Scientist: The target is an anti-sigma factor antagonist from Amycolatopsis, or possibly one domain of it, and the binder is a nanobody.

Target sequence: MATAETGFSLTVSDGARVVVTGELDLVTSPKLQEALAELVEAGTPAIEADLTGVTFFDSSALNVLLQTQKLVGEREVTLTISPSRQVRRVIDLTGVAEQFTLA

Starting nanobody: QVQLQESGGGLVQAGGSLRLSCAASGNTSSILVIGWYRQAPGKEREFVAAISSVGITDYADSVKGRFTISRDNAKNTVYLQMNSLKPEDTAVYYCASDGERYWGQGTQVTVSS

Backbone model:
């Protein structure tokens, strides 16, 4: 799934991998939330969030990842996040890196 | 949208100090990280220091022990205290936020020997 908005792209592959390119902000983070929640509800045992192409990452995006991590923890589902440099810096400097499995 | 404005640059002798300020305005409640970057003539822009909304900091190896980043939440302002300045610290210093999306216009720091 991709949008016509400036460089943002989200695709789901193999029913288990969400690939995001571009900016995650208040407008686009709900699309990530929806994609990840759908995979959790479907019972996908190992979910990958490939954020290596993410160039902007704010509090709305971080909240999506935190909420998803809480949801997978309740369901015997795993979430692995592949961060870009920008995403990794935010995760590290907000003190929540230990809550995630980072590839 | 976020606007960033740097101030505090100037000319200083080696061994001296400067304090840079980065004032943030606009929709600042979503900002998690503000950082300082610098670019010397003929070089690529490089990371200097960053601070998060919860106060965790990071520094480039080249400035550890000499530079201190801090923030004043009441003023939405981030500071870079630069001590023991060296000629190789000469650069345009930029502040940036949230994965380098928002940038200030830059402030020149020149360290003479």
């Amino acid at each position: 799934m991709a949008t016509a908005e400036t460089g943002f792209s989200l695709t789901v592959s193999d029913g288990a991998r969400v690939v995001v390119t571009g900016e995650l902000d208040l407008v686009t983070s709900p699309k990530l939330q929806e994609a990840l929640a759908e995979l959790v509800e479907a019972g996908t045992p190992a979910i990958e969030a490939d954020l290596t192409g993410v160039t902007f990452f704010d509090s709305s995006a971080l909240n999506v990842l935190l909420q998803t991590q809480k949801l997978v923890g309740e369901r015997e589902v795993t979430l692995t996040i592949s961060p870009s440099r920008q995403v990794r810096r935010v995760i590290d400097l907000t003190g929540v890196a230990e809550q995630f499995t980072l590839a | 949208q976020v606007q960033l404005q740097e101030s505090g640059g100037g000319l200083v002798q080696a061994g001296g100090s400067l304090r840079l300020s980065c004032a943030a305005s606009g929709n600042t409640s979503s900002i998690l990280v503000i950082g300082w970057y610098r670019q010397a003539p003929g070089k690529e822009r490089e990371f200097v220091a960053a601070i998060s909304s919860v106060g965790i900091t990071d520094y480039a190896d080249s400035v550890k022990g000499r530079f201190t980043i801090s923030r004043d939440n009441a003023k939405n302002t981030v500071y870079l205290q630069m001590n023991s300045l060296k000629p190789e610290d000469t650069a345009v210093y930029y502040c940036a936020s949230d994965g380098e999306r928002y940038w200030g216009q830059g402030t020149q720091v020149t360290v003479s020997s």

Where does the nanobody sit?

Colleague: On a site made of the target's helical residues S59, L62, R85, Q86, R89, V90, L93 and T94, and its loop residues E23, T55, F56, F57 and D58. Numbering is sequential along each chain, with no antibody scheme. Every structure and change in binding here is computed, not measured.

Scientist: Take the starting nanobody as the incumbent, the best design so far. Is the combined effect of V33->M, I56->V and R101->H on affinity positive, negative, or null?

Colleague: Negative, by prediction. In the incumbent, V33 rests against target V90 and L93, I56 lies on L93, and R101 touches F56 and forms salt bridges with E23 and D25. The mutant has no reliable modelled placement, and no single mutation can be blamed.

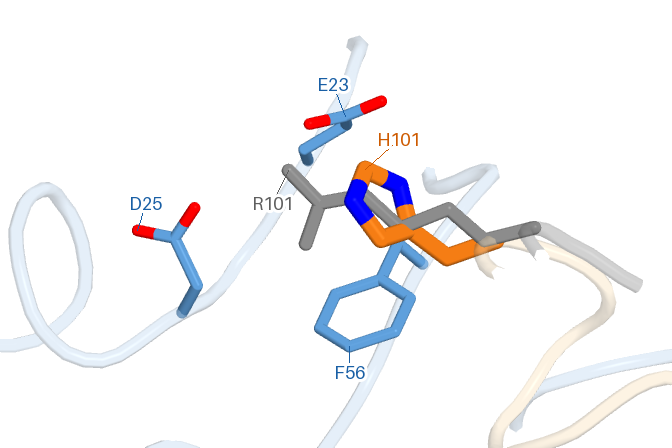
R101->H near target E23, D25 and F56, with the old side chain gray, the new one orange and target residues blue. The close-ups each come from a single predicted structure, whose polar contacts are dashed; the text counts only contacts that most of the models share.

Scientist: Would T57->K, in CDR2, make the binder better?

Colleague: Probably not; predicted binding looks unchanged. Threonine and lysine both just graze target L93, so the added charge seems to have little to act on. The incumbent stays.

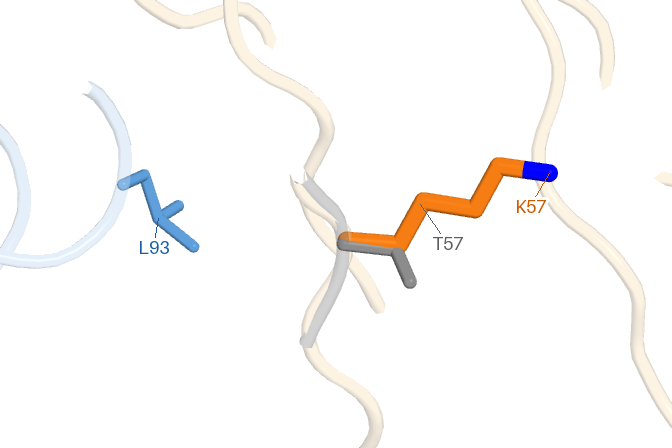
T57->K beside target L93.

Scientist: So if I introduce S30->G in CDR1, does binding go down?

Colleague: No, it is predicted to go up, and this mutant becomes the incumbent. Either residue makes a backbone-to-backbone hydrogen bond with target S59, so the contacts don't explain the gain. Glycine may let the loop adopt that geometry more easily.

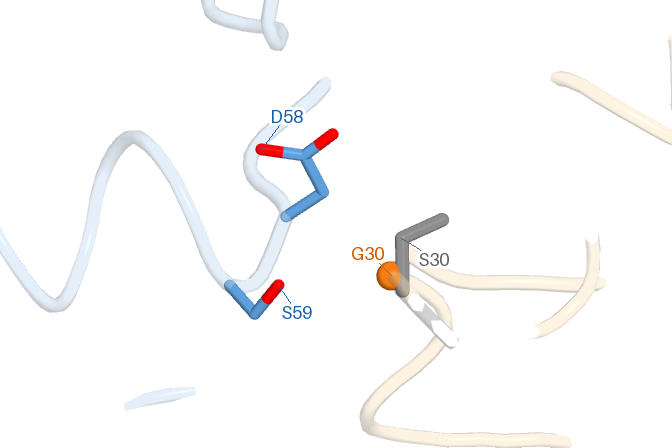
S30->G beside target D58 and S59.

Scientist: What is the effect of G99->V, in CDR3?

Colleague: Negative, in the model. Glycine lightly brushes target T55, F56 and Q86, while valine presses against Q86. Added contact need not help: a branched side chain may crowd this spot or restrict the loop. G99 stays.

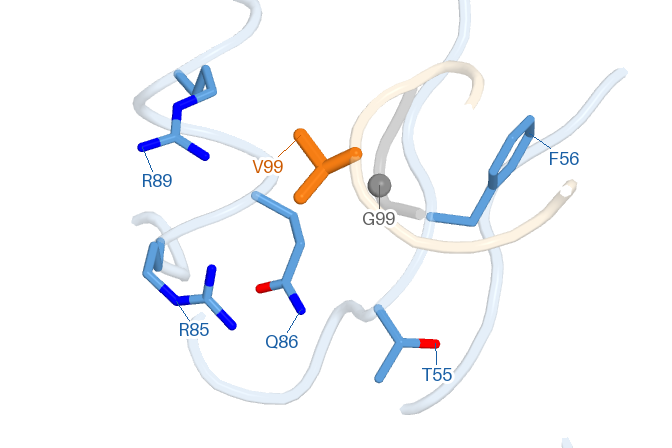
G99->V among target T55, F56, R85, Q86 and R89.

Scientist: Would V33->D improve the binder?

Colleague: Probably not; predicted binding looks far worse. Valine covers the target's hydrophobic V90 and L93, and with aspartate there is no trustworthy docked structure. Burying a charge against that patch would probably cost it its surrounding water and give little back.

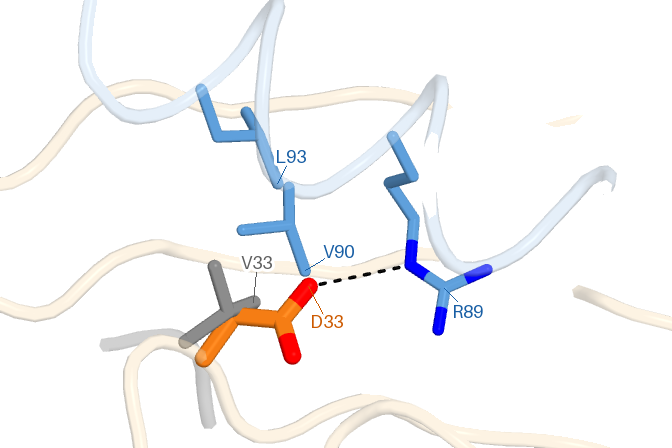
V33->D near target R89, V90 and L93.

Scientist: If I introduce L32->W, does binding go down?

Colleague: Yes, the prediction drops steeply. This CDR1 leucine nestles among target D58, S59, L62, V90 and T94. The tryptophan mutant finds no convincing fit, which suggests that its rings are too big for the space.

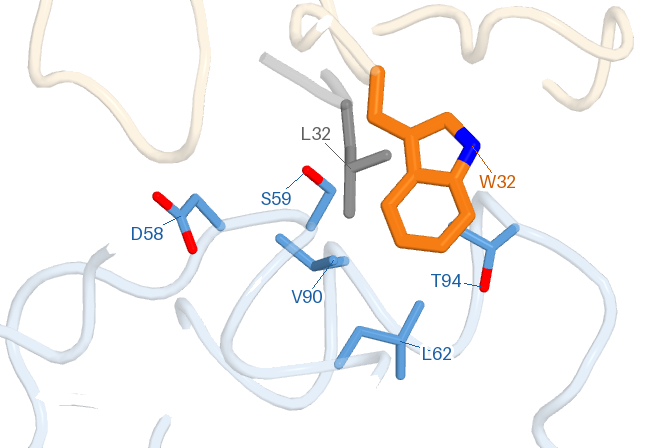
L32->W among target D58, S59, L62, V90 and T94.

Scientist: Is the effect of I56->G, in CDR2, positive, negative, or null?

Colleague: Positive, as computed, so it joins S30->G in the incumbent. Isoleucine leans on target L93, whereas glycine hardly reaches it. Losing contact doesn't account for a gain, though the loop may settle better without the bulk.

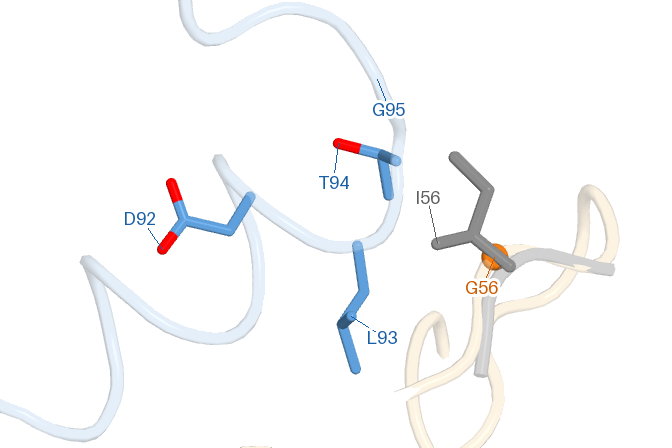
I56->G near target D92, L93, T94 and G95.

Scientist: Would R101->K make it better?

Colleague: Probably not; predicted binding looks worse, and the arginine stays. Lysine likewise lies against target E23 and F56 and pairs with the charges of E23 and D25. The contacts leave the loss unexplained, although arginine's flat, broad tip may suit this surface better.

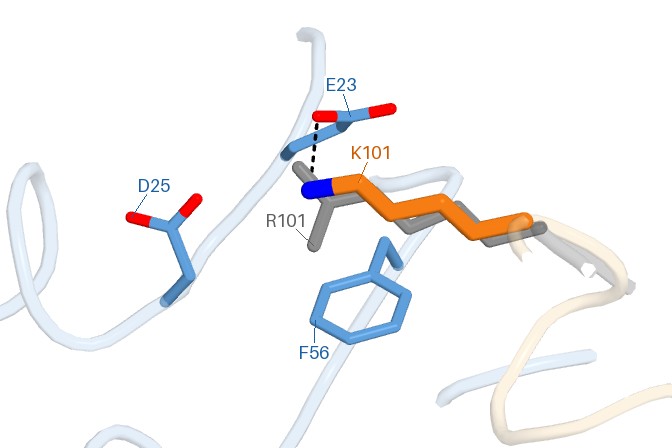
R101->K beside target E23, D25 and F56.

Scientist: And if I introduce T28->I, does binding go down?

Colleague: No, it is expected to hold steady. Neither side chain at this CDR1 position keeps any lasting contact with the target. The incumbent is unchanged.

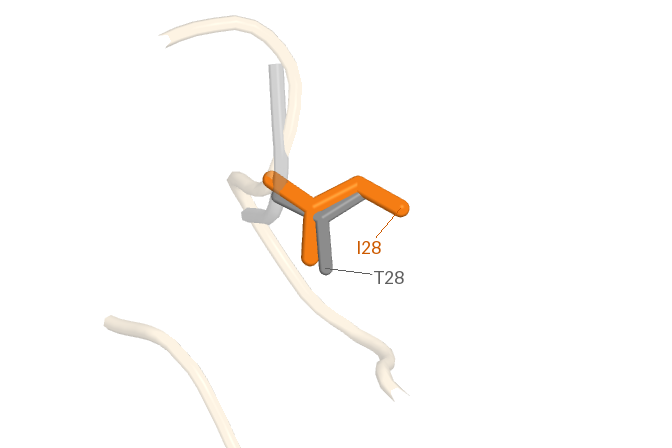
T28->I, with no target residue close enough to be drawn.

Scientist: What is the effect of T28->I, D98->Q and R101->K together?

Colleague: Strongly positive, by prediction, and all three enter the incumbent. In CDR3, D98 only lies against target F56. Q98 keeps that contact, reaches V90 and hydrogen-bonds to the backbone of F57. The binder's G99 gains a backbone hydrogen bond to target Q86, while its V33 loses touch with R89. K101 still meets E23 and F56 but has no salt bridge to D25, and I28 stays clear of the target.

Since T28->I alone is neutral and R101->K alone is unfavorable, D98->Q is the likely source, though the mutations could depend on one another.

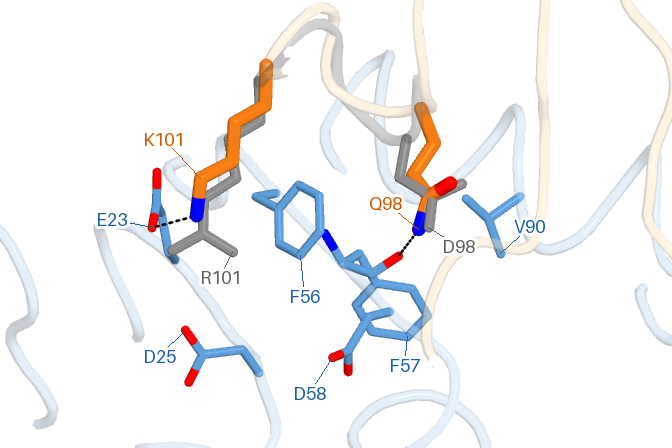
D98->Q and R101->K near target E23, D25, F56, F57, D58 and V90.

Scientist: Would Q98->D, with the other two kept, make the binder better?

Colleague: Probably not; it looks far worse in the model, which isolates the glutamine as important. Aspartate keeps only the contact with target F56, losing V90 and the bond to F57. The binder's G99 also loses its bond to Q86, while V33 regains R89. Glutamine's amide can donate a hydrogen bond to a backbone carbonyl, which a charged aspartate cannot. Q98 stays.

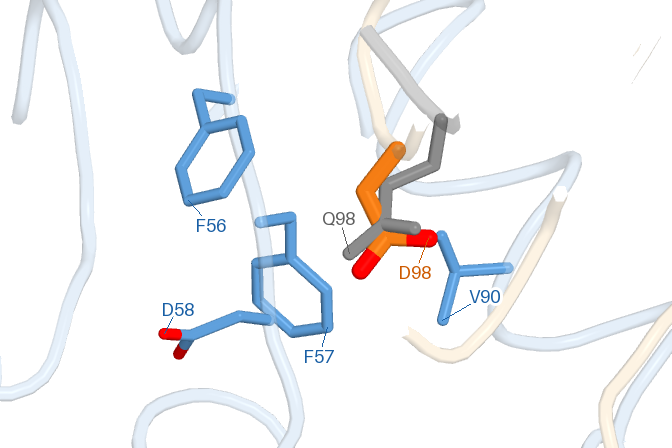
Q98->D near target F56, F57, D58 and V90.

Scientist: If I introduce L32->V, does binding go down?

Colleague: No, predicted binding holds about level. Leucine now touches target S59, L62, V90 and T94. Valine reaches just D58 and S59, and the binder's S29 gains a backbone hydrogen bond to S59, which may offset the lost packing. The incumbent keeps leucine.

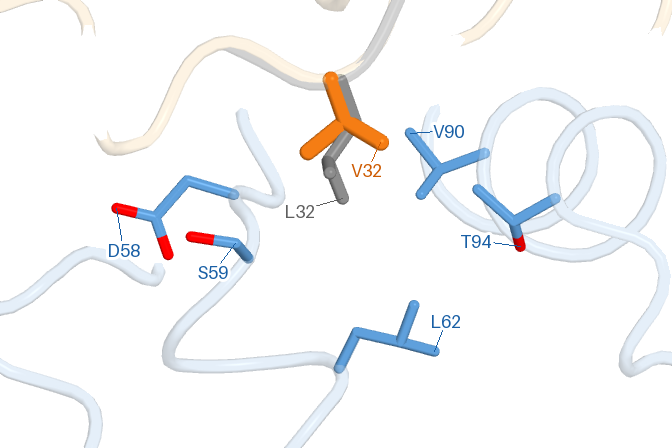
L32->V among target D58, S59, L62, V90 and T94.

Scientist: And is the effect of L32->S positive, negative, or null?

Colleague: Strongly negative, as modelled. Serine gives up leucine's packing and only skims target S59 and T94. A new contact between the binder's I31 and target F56 doesn't make up for that. Taken with tryptophan and valine, this suggests that the position needs a hydrophobic side chain of moderate size.

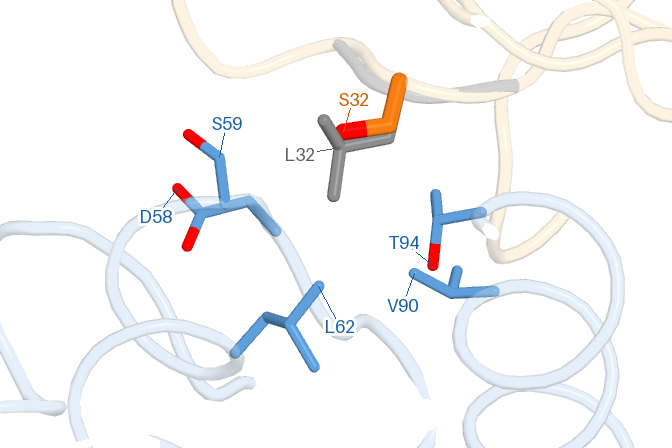
L32->S among target D58, S59, L62, V90 and T94.

Scientist: Would Q98->N make the binder better?

Colleague: Probably not; predicted binding looks worse. Asparagine still bonds to the target's F57 backbone and touches V90, but it leaves F56. Elsewhere, the binder's G99 loses its bond to Q86, while I31 picks up F56 and V33 picks up R89. The amide seems to supply part of the benefit, and glutamine's extra carbon may let it reach F56 too. Q98 stays.

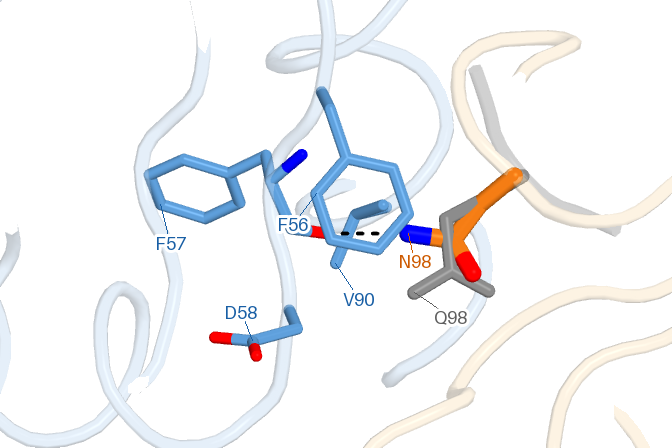
Q98->N near target F56, F57, D58 and V90.

Scientist: If I introduce G30->R, S52->F and G56->M together, does binding go down?

Colleague: Yes, it is predicted to fall sharply, with no dependable pose for the mutant. In the incumbent, G30 bonds to the target's S59 backbone and G56 just skirts L93. S52, in CDR2, hydrogen-bonds to the L93 backbone and sits against L93 and T94. Each mutation adds bulk, and phenylalanine removes a hydroxyl, so crowding is plausible, but their shares can't be separated. None is kept.

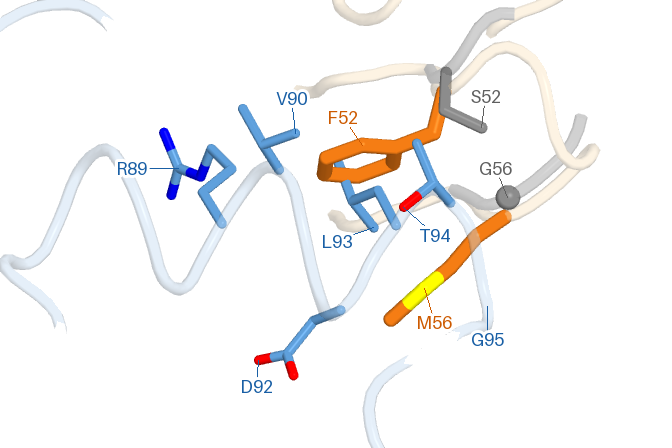
S52->F and G56->M, laid onto the incumbent's pose, near target R89, V90, D92, L93, T94 and G95.

Scientist: What is the effect of E100->Q, in CDR3?

Colleague: Roughly null, by prediction, so the incumbent stands. Glutamate forms a salt bridge with target R85, while glutamine has no stable contact. The binder also loses hydrogen bonds from Y37 to R89 and from G99 to Q86, and gains one from the S29 backbone to S59. Either the lost interactions are worth little, perhaps because water competes for them, or the new one compensates.

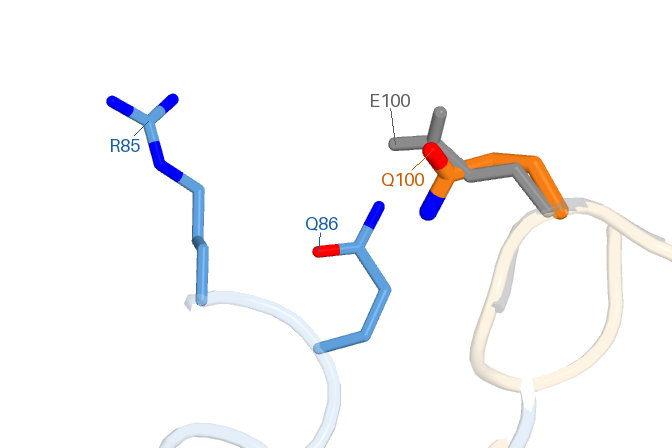
E100->Q near target R85 and Q86.

Scientist: Which design is best overall?

Colleague: The one carrying T28->I, S30->G, I56->G, D98->Q and R101->K. It is predicted to bind far better than the starting nanobody, and its interface is modelled with confidence.

Final nanobody: QVQLQESGGGLVQAGGSLRLSCAASGNISGILVIGWYRQAPGKEREFVAAISSVGGTDYADSVKGRFTISRDNAKNTVYLQMNSLKPEDTAVYYCASQGEKYWGQGTQVTVSS

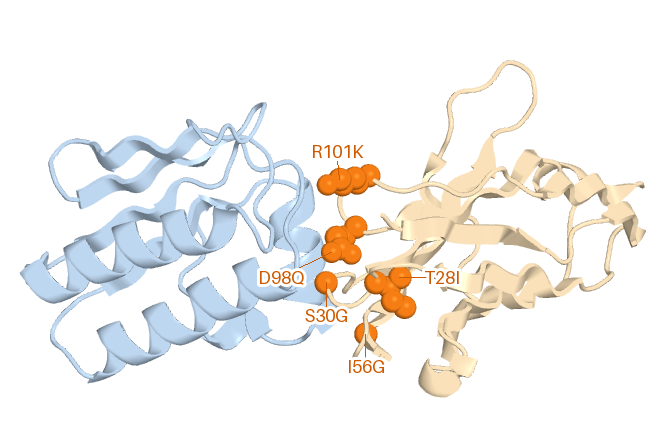
The whole final complex, with the target pale blue, the binder pale orange and the side chains that differ from the start as orange spheres.

Scientist: So what does this target want from a binder?

Colleague: The predictions favor modest hydrophobic side chains over the target's L62, V90, L93 and T94: leucine at binder position 32, where valine is tolerated, and valine at 33. At 98 they favor glutamine, which spans target F56 and V90 and bonds to the F57 backbone. They also prefer glycine at 30, 56 and 99.

Around that core, the binder's S52 bonds to the L93 backbone, V54 meets T94, and framework residues Y37 and F47 hold R89, though none of these is tested alone. A basic residue at 101 pairs with target E23, and arginine beats lysine in the only direct comparison. The charge at 100 appears dispensable, and the mutations at 28 and 57 make little difference on their own.

The predictions argue against a very large or a small polar residue at 32, a negative charge at 33 or 98, a shorter amide at 98, valine at 99, and added bulk at 30, 52 and 56 together.